Client: My target is a nuclear transport factor 2 family protein from Pseudomonadota: MSSELPDCVARYFAADDTTDDRDLAACFSDDVRIHDEGGEHHGTAAALAWWHAARRRYDFHAEPREVQQDADRLTVRAQVTGTFPGSPIMLDHVFTLRGGRIAALAIG

The starting design is a 79-residue minibinder: SPAEEDEAVLRIARELLTPEQFEKFDRFYREPGFFIREGFRQGRENGTIVTSEQLVEFVRQAVAFFFEREREREERRRR

In silico complex, binder last:
């Protein structure tokens, strides 16, 4: 059992197409910032939209494999598996946590 | 280098596609956050994409993936 997966991060990775959007939104701070390779998304509505768009595009799930924590920063190396060619891939997810919620997420 | 890796994929895609299809695929392949570019890079690095045959097969799969997504987008737009 990894003591390095705070509840909000564990819930983020567990989310799927059966997850109520309100439960996914609760993982994020109100002012969350999401950064991926070419864009930034601000606020819970934008984070939800980003999460759904990524799934629609690549039809994938991400499984945490390695976790490193340094204060409020958590780096999770996840195996991303889907129907896209070249699957699976390993992607680092860098979370910044605040008040038991995800305040920032950089993937990449 | 990422540019050299992109060039290898796009060179093969150009030979498989009409000019119009290639233009669309090229934009798709270069999109930010594109898992397929990272899949290629990691496959080259870990030895699963080594031979010319493996490279061509990867590109065929990437092209097929793109056109499937294009059909889905067009169907949603028609509604």
């Amino acid at each position: 059992m990894s003591s390095e997966l705070p509840d909000c991060v564990a819930r983020y990775f567990a989310a799927d197409d059966t997850t109520d959007d309100r439960d996914l939104a609760a993982c994020f701070s109100d002012d969350v910032r999401i950064h991926d390779e070419g864009g930034e998304h601000h606020g819970t509505a934008a984070a939800l939209a980003w999460w759904h768009a990524a799934r629609r595009r690549y039809d994938f799930h991400a499984e945490p494999r390695e976790v490193q924590q340094d204060a409020d920063r958590l780096t999770v190396r996840a195996q991303v598996t889907g129907t896209f060619p070249g699957s699976p891939i390993m992607l680092d997810h860098v979370f910044t946590l605040r008040g038991g919620r995800i305040a920032a997420l950089a993937i990449g | 280098s990422p540019a050299e890796e992109d060039e290898a994929v796009l060179r093969i895609a150009r030979e498989l596609l009409t000019p119009e299809q290639f233009e669309k695929f090229d934009r798709f392949y270069r999109e930010p956050g594109f898992f397929i570019r990272e899949g290629f890079r990691q496959g080259r690095e870990n030895g699963t994409i080594v031979t010319s045959e493996q490279l061509v097969e990867f590109v065929r799969q990437a092209v097929a993936f793109f056109f499937e997504r294009e059909r889905e987008r067009e169907e949603r737009r028609r509604r």

Where do they meet?

Consultant: Binder helices 2 and 3 cover a largely hydrophobic site. Binder F35 sits among target Y58, F60, V80, F84, I89 and L91, while binder I36, F58, Q61 and F65 surround P85 in a target loop. Binder E31 and R37 form salt bridges with target R57 and E37, respectively. All structures and binding outcomes here are computed, with no experimental support.

Client: What does R37Y/Q61F do to the binder?

Consultant: This candidate is predicted to bind far more weakly. It gives up the salt bridge to target E37 and puts a bulky ring where Q61 meets target P85. No reliable binding arrangement emerges, so either mutation could be responsible, and the start remains the working design.

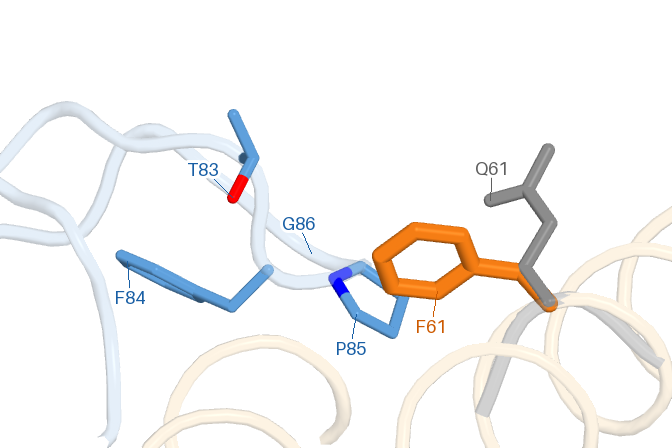
Q61F overlaid on the earlier pose near target T83 to G86, with the old side chain gray, the new one orange and target residues blue. These views use one predicted model apiece and draw its polar contacts as dashes; only those that persist from model to model count as bonds in the text.

Client: And E38M/F65Q?

Consultant: Predicted binding is much weaker. Binder E38 originally lies against target I89, and binder F65 against target Y58, F84 and P85. Polar glutamine may be a poor partner for those rings, though the candidate's placement is too uncertain to tell.

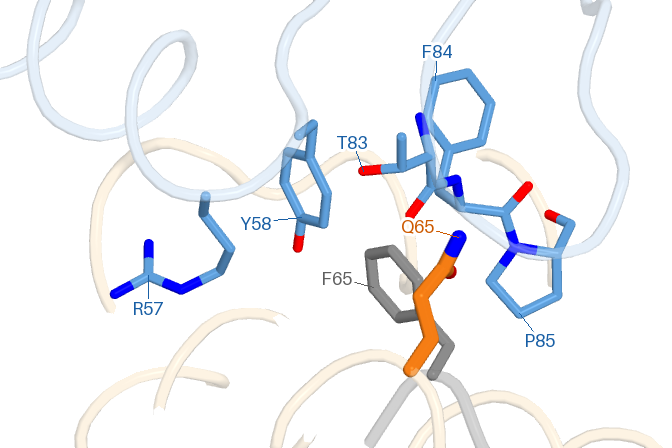
F65Q beside target Y58, F84 and P85.

Client: What about Q61V/R76Q, both in helix 3?

Consultant: It is predicted to bind more weakly. The shorter valine only grazes target P85, and binder position 76 loses its faint contact with target R56. The salt bridge to target R57 also goes, so the cause is hard to single out.

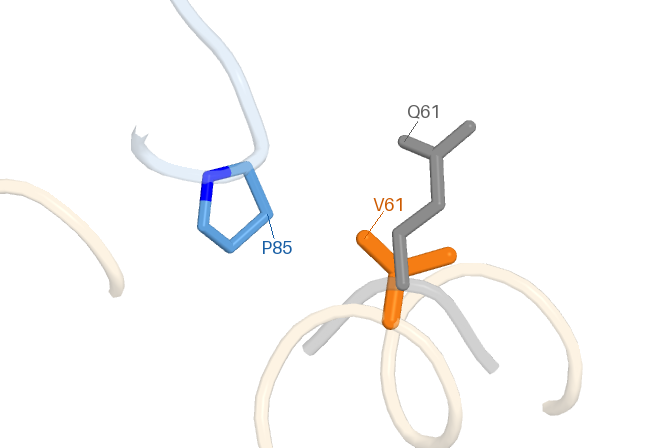
Q61V next to target P85.

Client: How does R37T/Q61W fare?

Consultant: It is expected to bind far more weakly, with no dependable pose. Threonine cannot form a salt bridge with target E37, and tryptophan may not fit where glutamine rests on target P85.

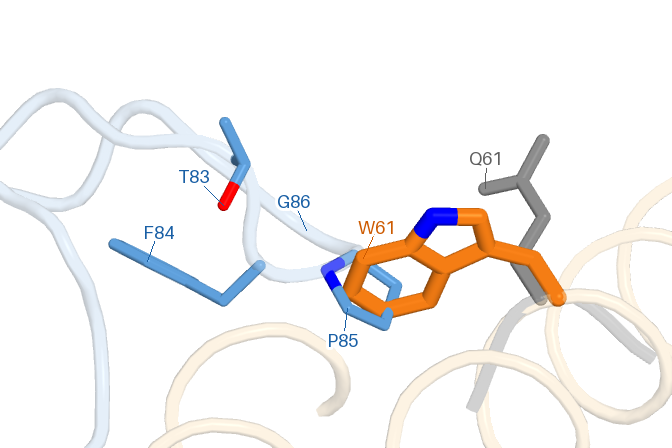
Q61W superimposed on the earlier pose, near target T83 to G86.

Client: And E31N/A62Q?

Consultant: Much weaker binding is predicted here too. Asparagine removes the charge paired with target R57, while glutamine enlarges a residue that just brushes target P85. Crowding is plausible, but there is no trustworthy pose to confirm it.

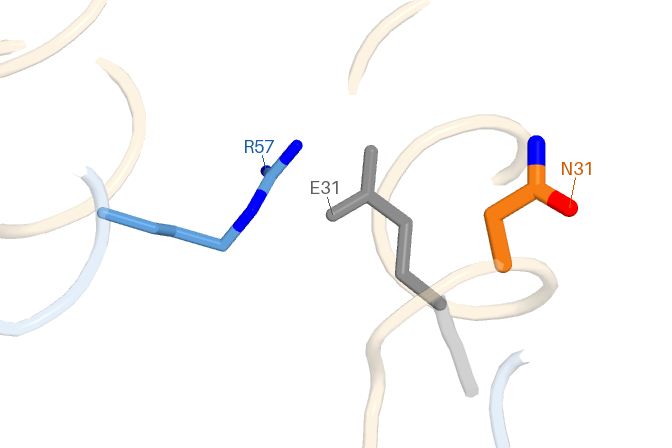
E31N beside target R57.

Client: What happens with Q61R/A62L?

Consultant: The candidate is modelled to bind more weakly. Leucine settles against target P85, but arginine hardly reaches it, and binder F65 leaves target Y58. The extra bulk at 62 may disturb how helix 3 sits.

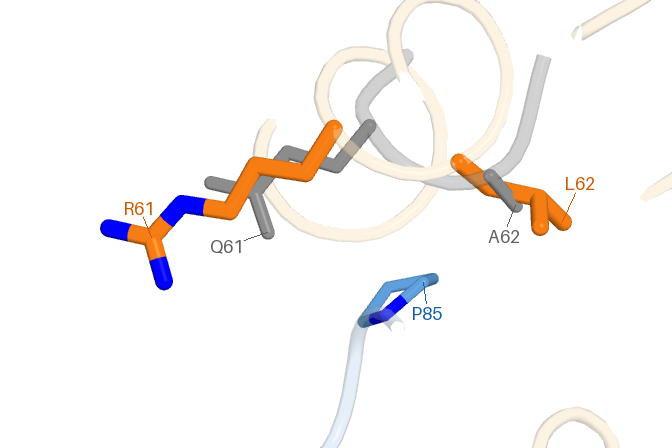
Q61R/A62L around target P85.

Client: How about two aromatics, Q42Y/A62W?

Consultant: Predicted binding weakens. Tyrosine still touches target I89 but lacks glutamine's hydrogen bond to the backbone of target M90. Tryptophan reaches target Y58, F84 and P85, yet binder F35 loses target I89 and binder I36 loses target P85. The new packing seems to come at the expense of the old.

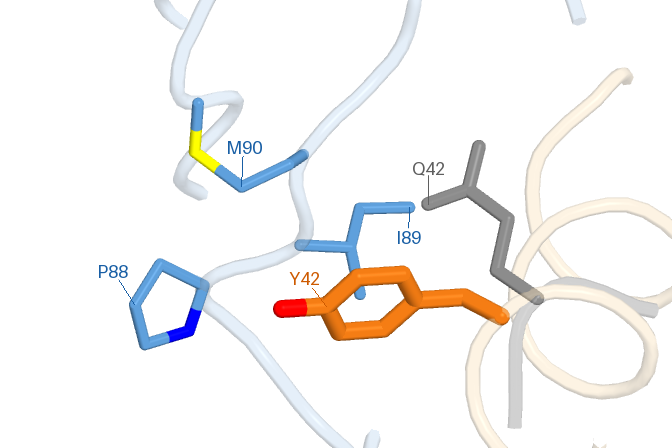
Q42Y near target P88, I89 and M90, with the old binder overlaid on the new pose.

Client: And F65Q/R69K?

Consultant: It is predicted to bind far more weakly and cannot be placed reliably. It removes the ring covering target Y58, F84 and P85, plus the arginine that hydrogen-bonds to the backbone of target R57. Both F65Q candidates fare badly, suggesting that the ring matters, though neither isolates it.

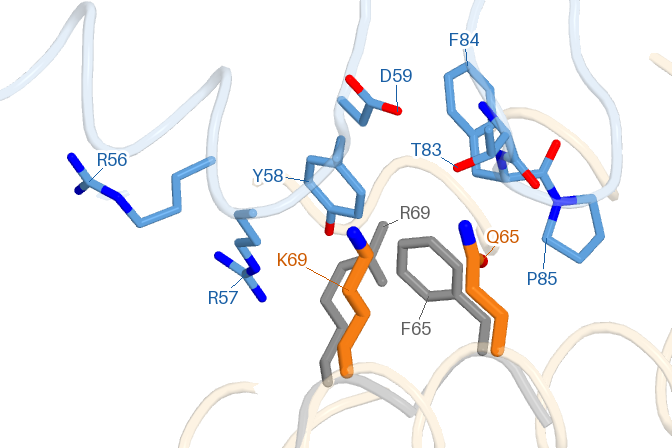
F65Q/R69K with target R57, Y58, F84 and P85.

Client: What of E38R/Q42M, in helix 2?

Consultant: Expected binding is far weaker, with no clear pose. Arginine reverses a charge beside target I89, and methionine's side chain cannot reproduce the hydrogen bond to the backbone of target M90. Either might unsettle the binder along this strand.

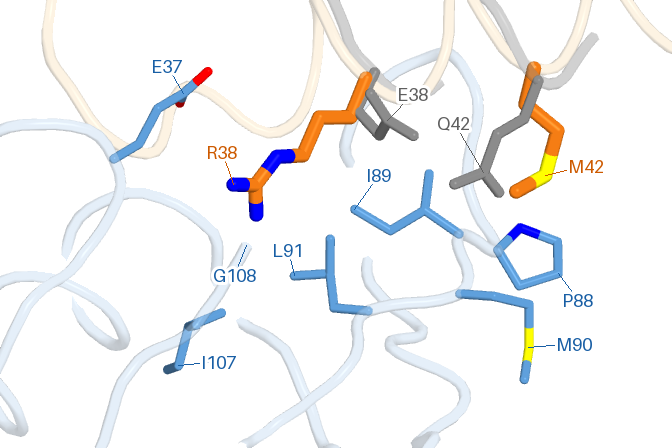
E38R/Q42M near target I89, M90 and L91.

Client: And G33R/R37K?

Consultant: Predicted binding is about the same. The new arginine approaches the like-charged target R57, and the salt bridges to target E37 and R57 disappear. Binder F34 may compensate by gaining contacts with target E37 and L91 and a backbone hydrogen bond to target Y58. The bridges thus look dispensable here, but the working design stays unchanged.

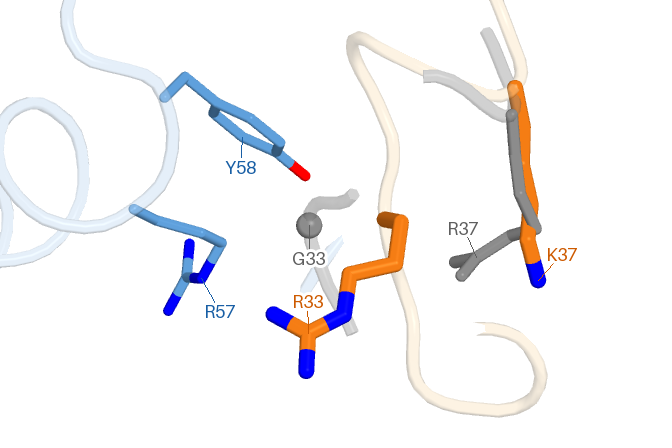
G33R/R37K with target R57 and Y58, the old binder superimposed on the new pose.

Client: What does F35S/A62L do?

Consultant: This one is predicted to bind much more weakly, and its position is unresolved. Small, polar serine probably leaves the hydrophobic pocket around target F60, V80 and L91 unfilled, although the leucine near target P85 may contribute.

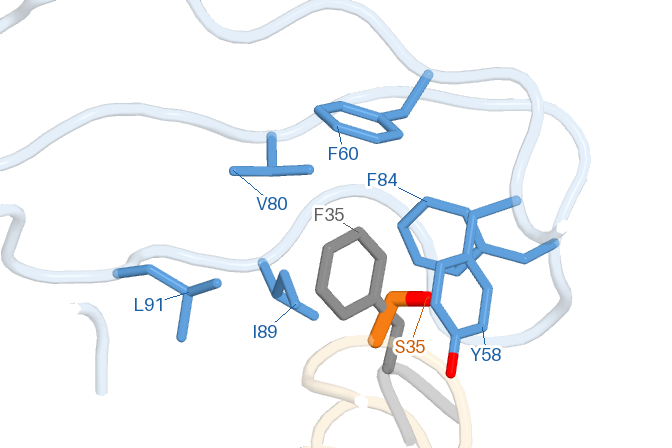
F35S among target Y58, F60, V80, F84, I89 and L91.

Client: And I36Y/R37E?

Consultant: Far weaker binding is predicted. Tyrosine may crowd target P85 where isoleucine fits, and the binder's new glutamate could repel target E37. Without a reliable pose, both remain inferences.

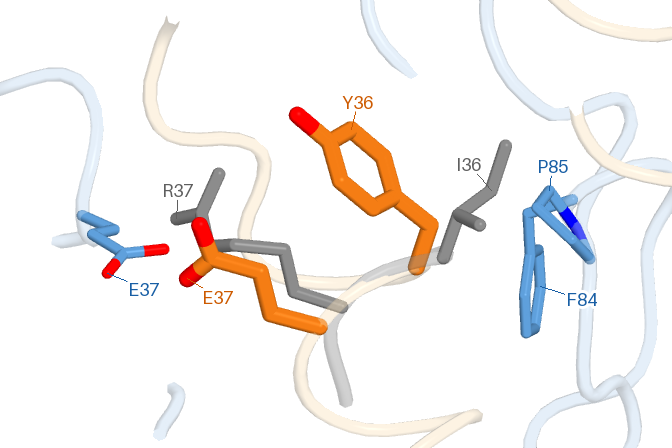
I36Y/R37E beside target E37, F84 and P85.

Client: How about E38M/G43Q?

Consultant: It is predicted to bind more tightly and becomes the working design. Binder position 38 shifts from target I89 to L91, a hydrophobic neighbor that plausibly suits methionine, while the glutamine just skims target G86. Binder P32 gains packing against target R57 and a backbone hydrogen bond to target Y58, although binder E31 loses its salt bridge. Neither mutation earns sole credit, but F65Q now looks the likelier problem in E38M/F65Q.

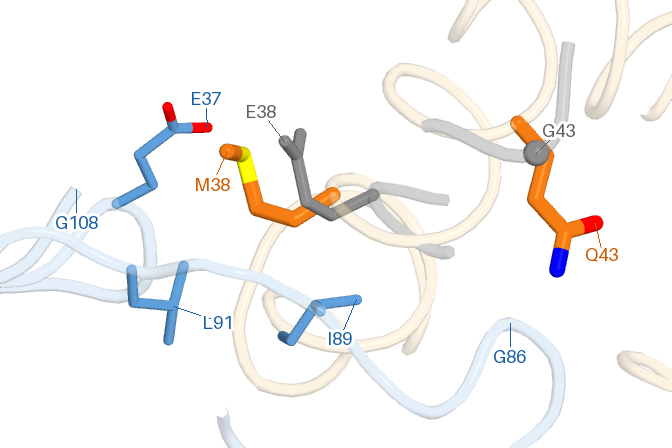
E38M/G43Q near target G86, I89 and L91.

Client: From there, what does F28P/I36F do?

Consultant: Modelled binding is far weaker, with no convincing placement. Proline removes a ring resting on target R57 and may distort helix 2. Phenylalanine, like the earlier tyrosine at 36, may be too large beside target P85.

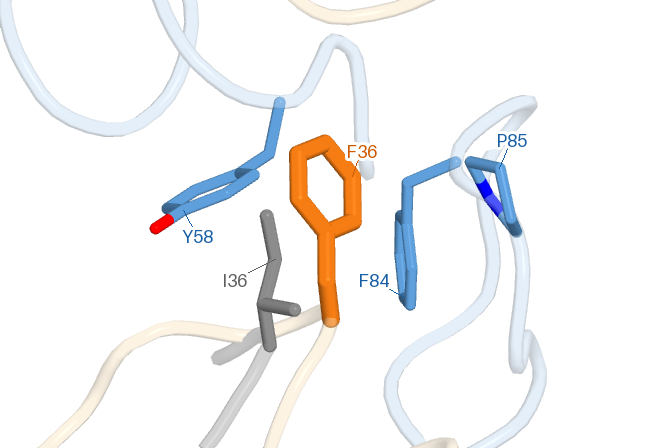
I36F with target Y58, F84 and P85.

Client: And P32F/M38I?

Consultant: Predicted binding is essentially unchanged, so neither is kept. Phenylalanine preserves the packing against target R57 and the backbone hydrogen bond to target Y58, while isoleucine trades target L91 for I89. Both positions seem to allow some variety.

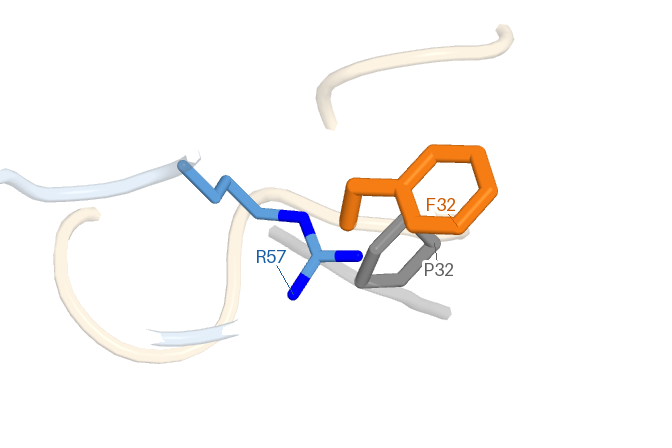
P32F next to target R57.

Client: What about P32Q/R69L?

Consultant: This candidate is expected to bind more tightly, and it takes over as the working design. Glutamine keeps proline's contacts and adds a hydrogen bond to target R57. Leucine gives up hydrogen bonds to target T83 and the target R57 backbone, and lies against that arginine instead. A new polar partner and less positive charge nearby may both suit target R57.

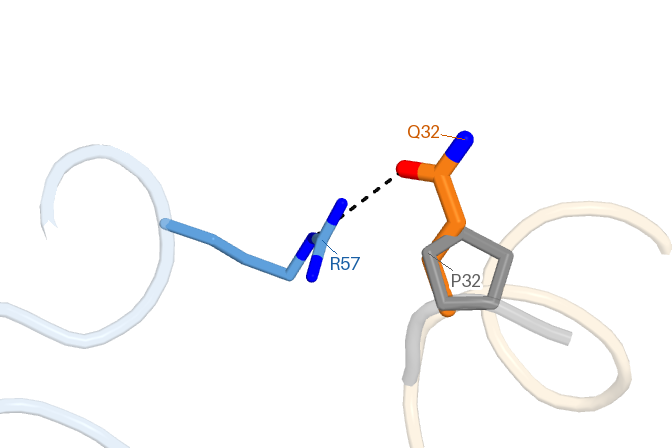
P32Q next to target R57.

Client: And E31H/F34L?

Consultant: It is predicted to bind about as tightly, and the working design stands. Histidine, like glutamate, only grazes target G38. Leucine loses target L91 but retains target E37, I107 and G108 and the backbone hydrogen bond to target Y58, which appears sufficient.

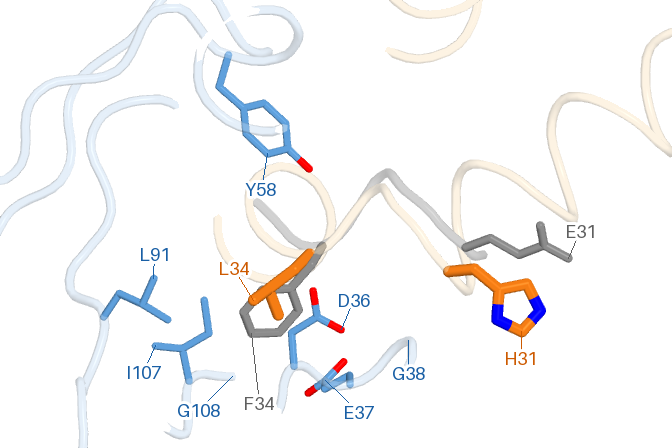
E31H/F34L near target E37, G38, Y58, L91 and I107.

Client: How does F34I/A62V fare?

Consultant: Weaker binding is predicted. Isoleucine loses target L91 and G108 while gaining target D36. Valine presses on target P85, and binder F65 leaves target Y58, as it does with Q61R/A62L. That again hints at limited room around binder position 62.

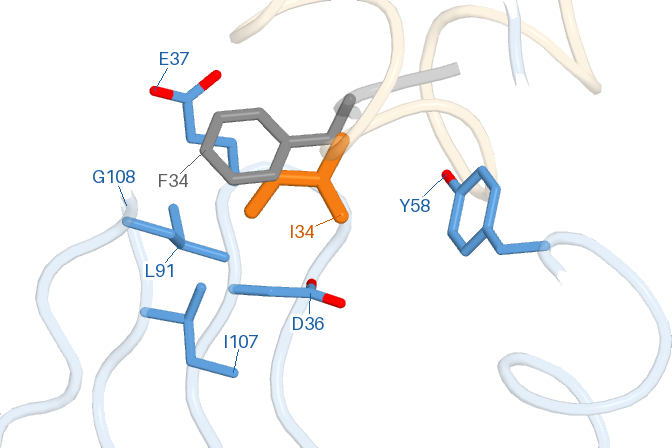
F34I among target D36, E37, Y58, L91, I107 and G108.

Client: Which design comes out best overall?

Consultant: The one carrying P32Q/E38M/G43Q/R69L, which has a confidently modelled interface and is predicted to bind far more tightly than the start: SPAEEDEAVLRIARELLTPEQFEKFDRFYREQGFFIRMGFRQQRENGTIVTSEQLVEFVRQAVAFFFELEREREERRRR

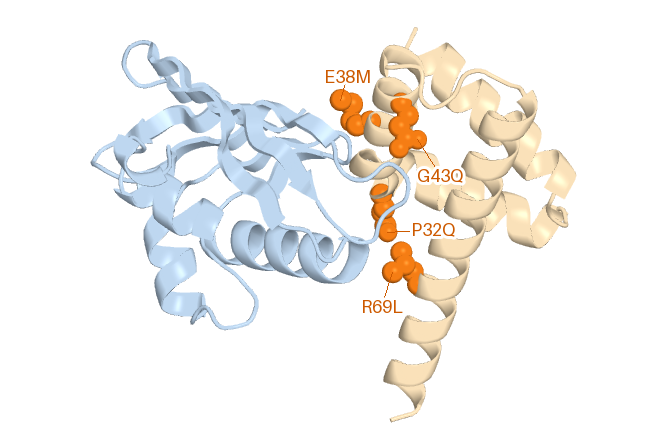
The final complex, with the target pale blue, the binder pale orange and side chains that differ from the start as orange spheres.

Client: So what does this target want from a binder?

Consultant: The predictions favor a hydrophobic center, with binder F35 in the pocket and binder I36, F58 and F65 around target P85. Binder position 34 accepts phenylalanine or leucine, and 38 methionine or isoleucine. Backbone hydrogen bonds link binder positions 32, 34 and 35 to target Y58. At the rim, the favored design has glutamines at 32, 42 and 61, facing target R57, M90 and P85 respectively, and leucine at 69 against target R57. Individual salt bridges appear less essential.

The predictions argue against polar replacements at binder 35 or 65, aromatics at 36, proline at 28, replacing Q42 or Q61, and anything larger than alanine at 62. Because every candidate pairs two mutations, these preferences for single positions remain inferences.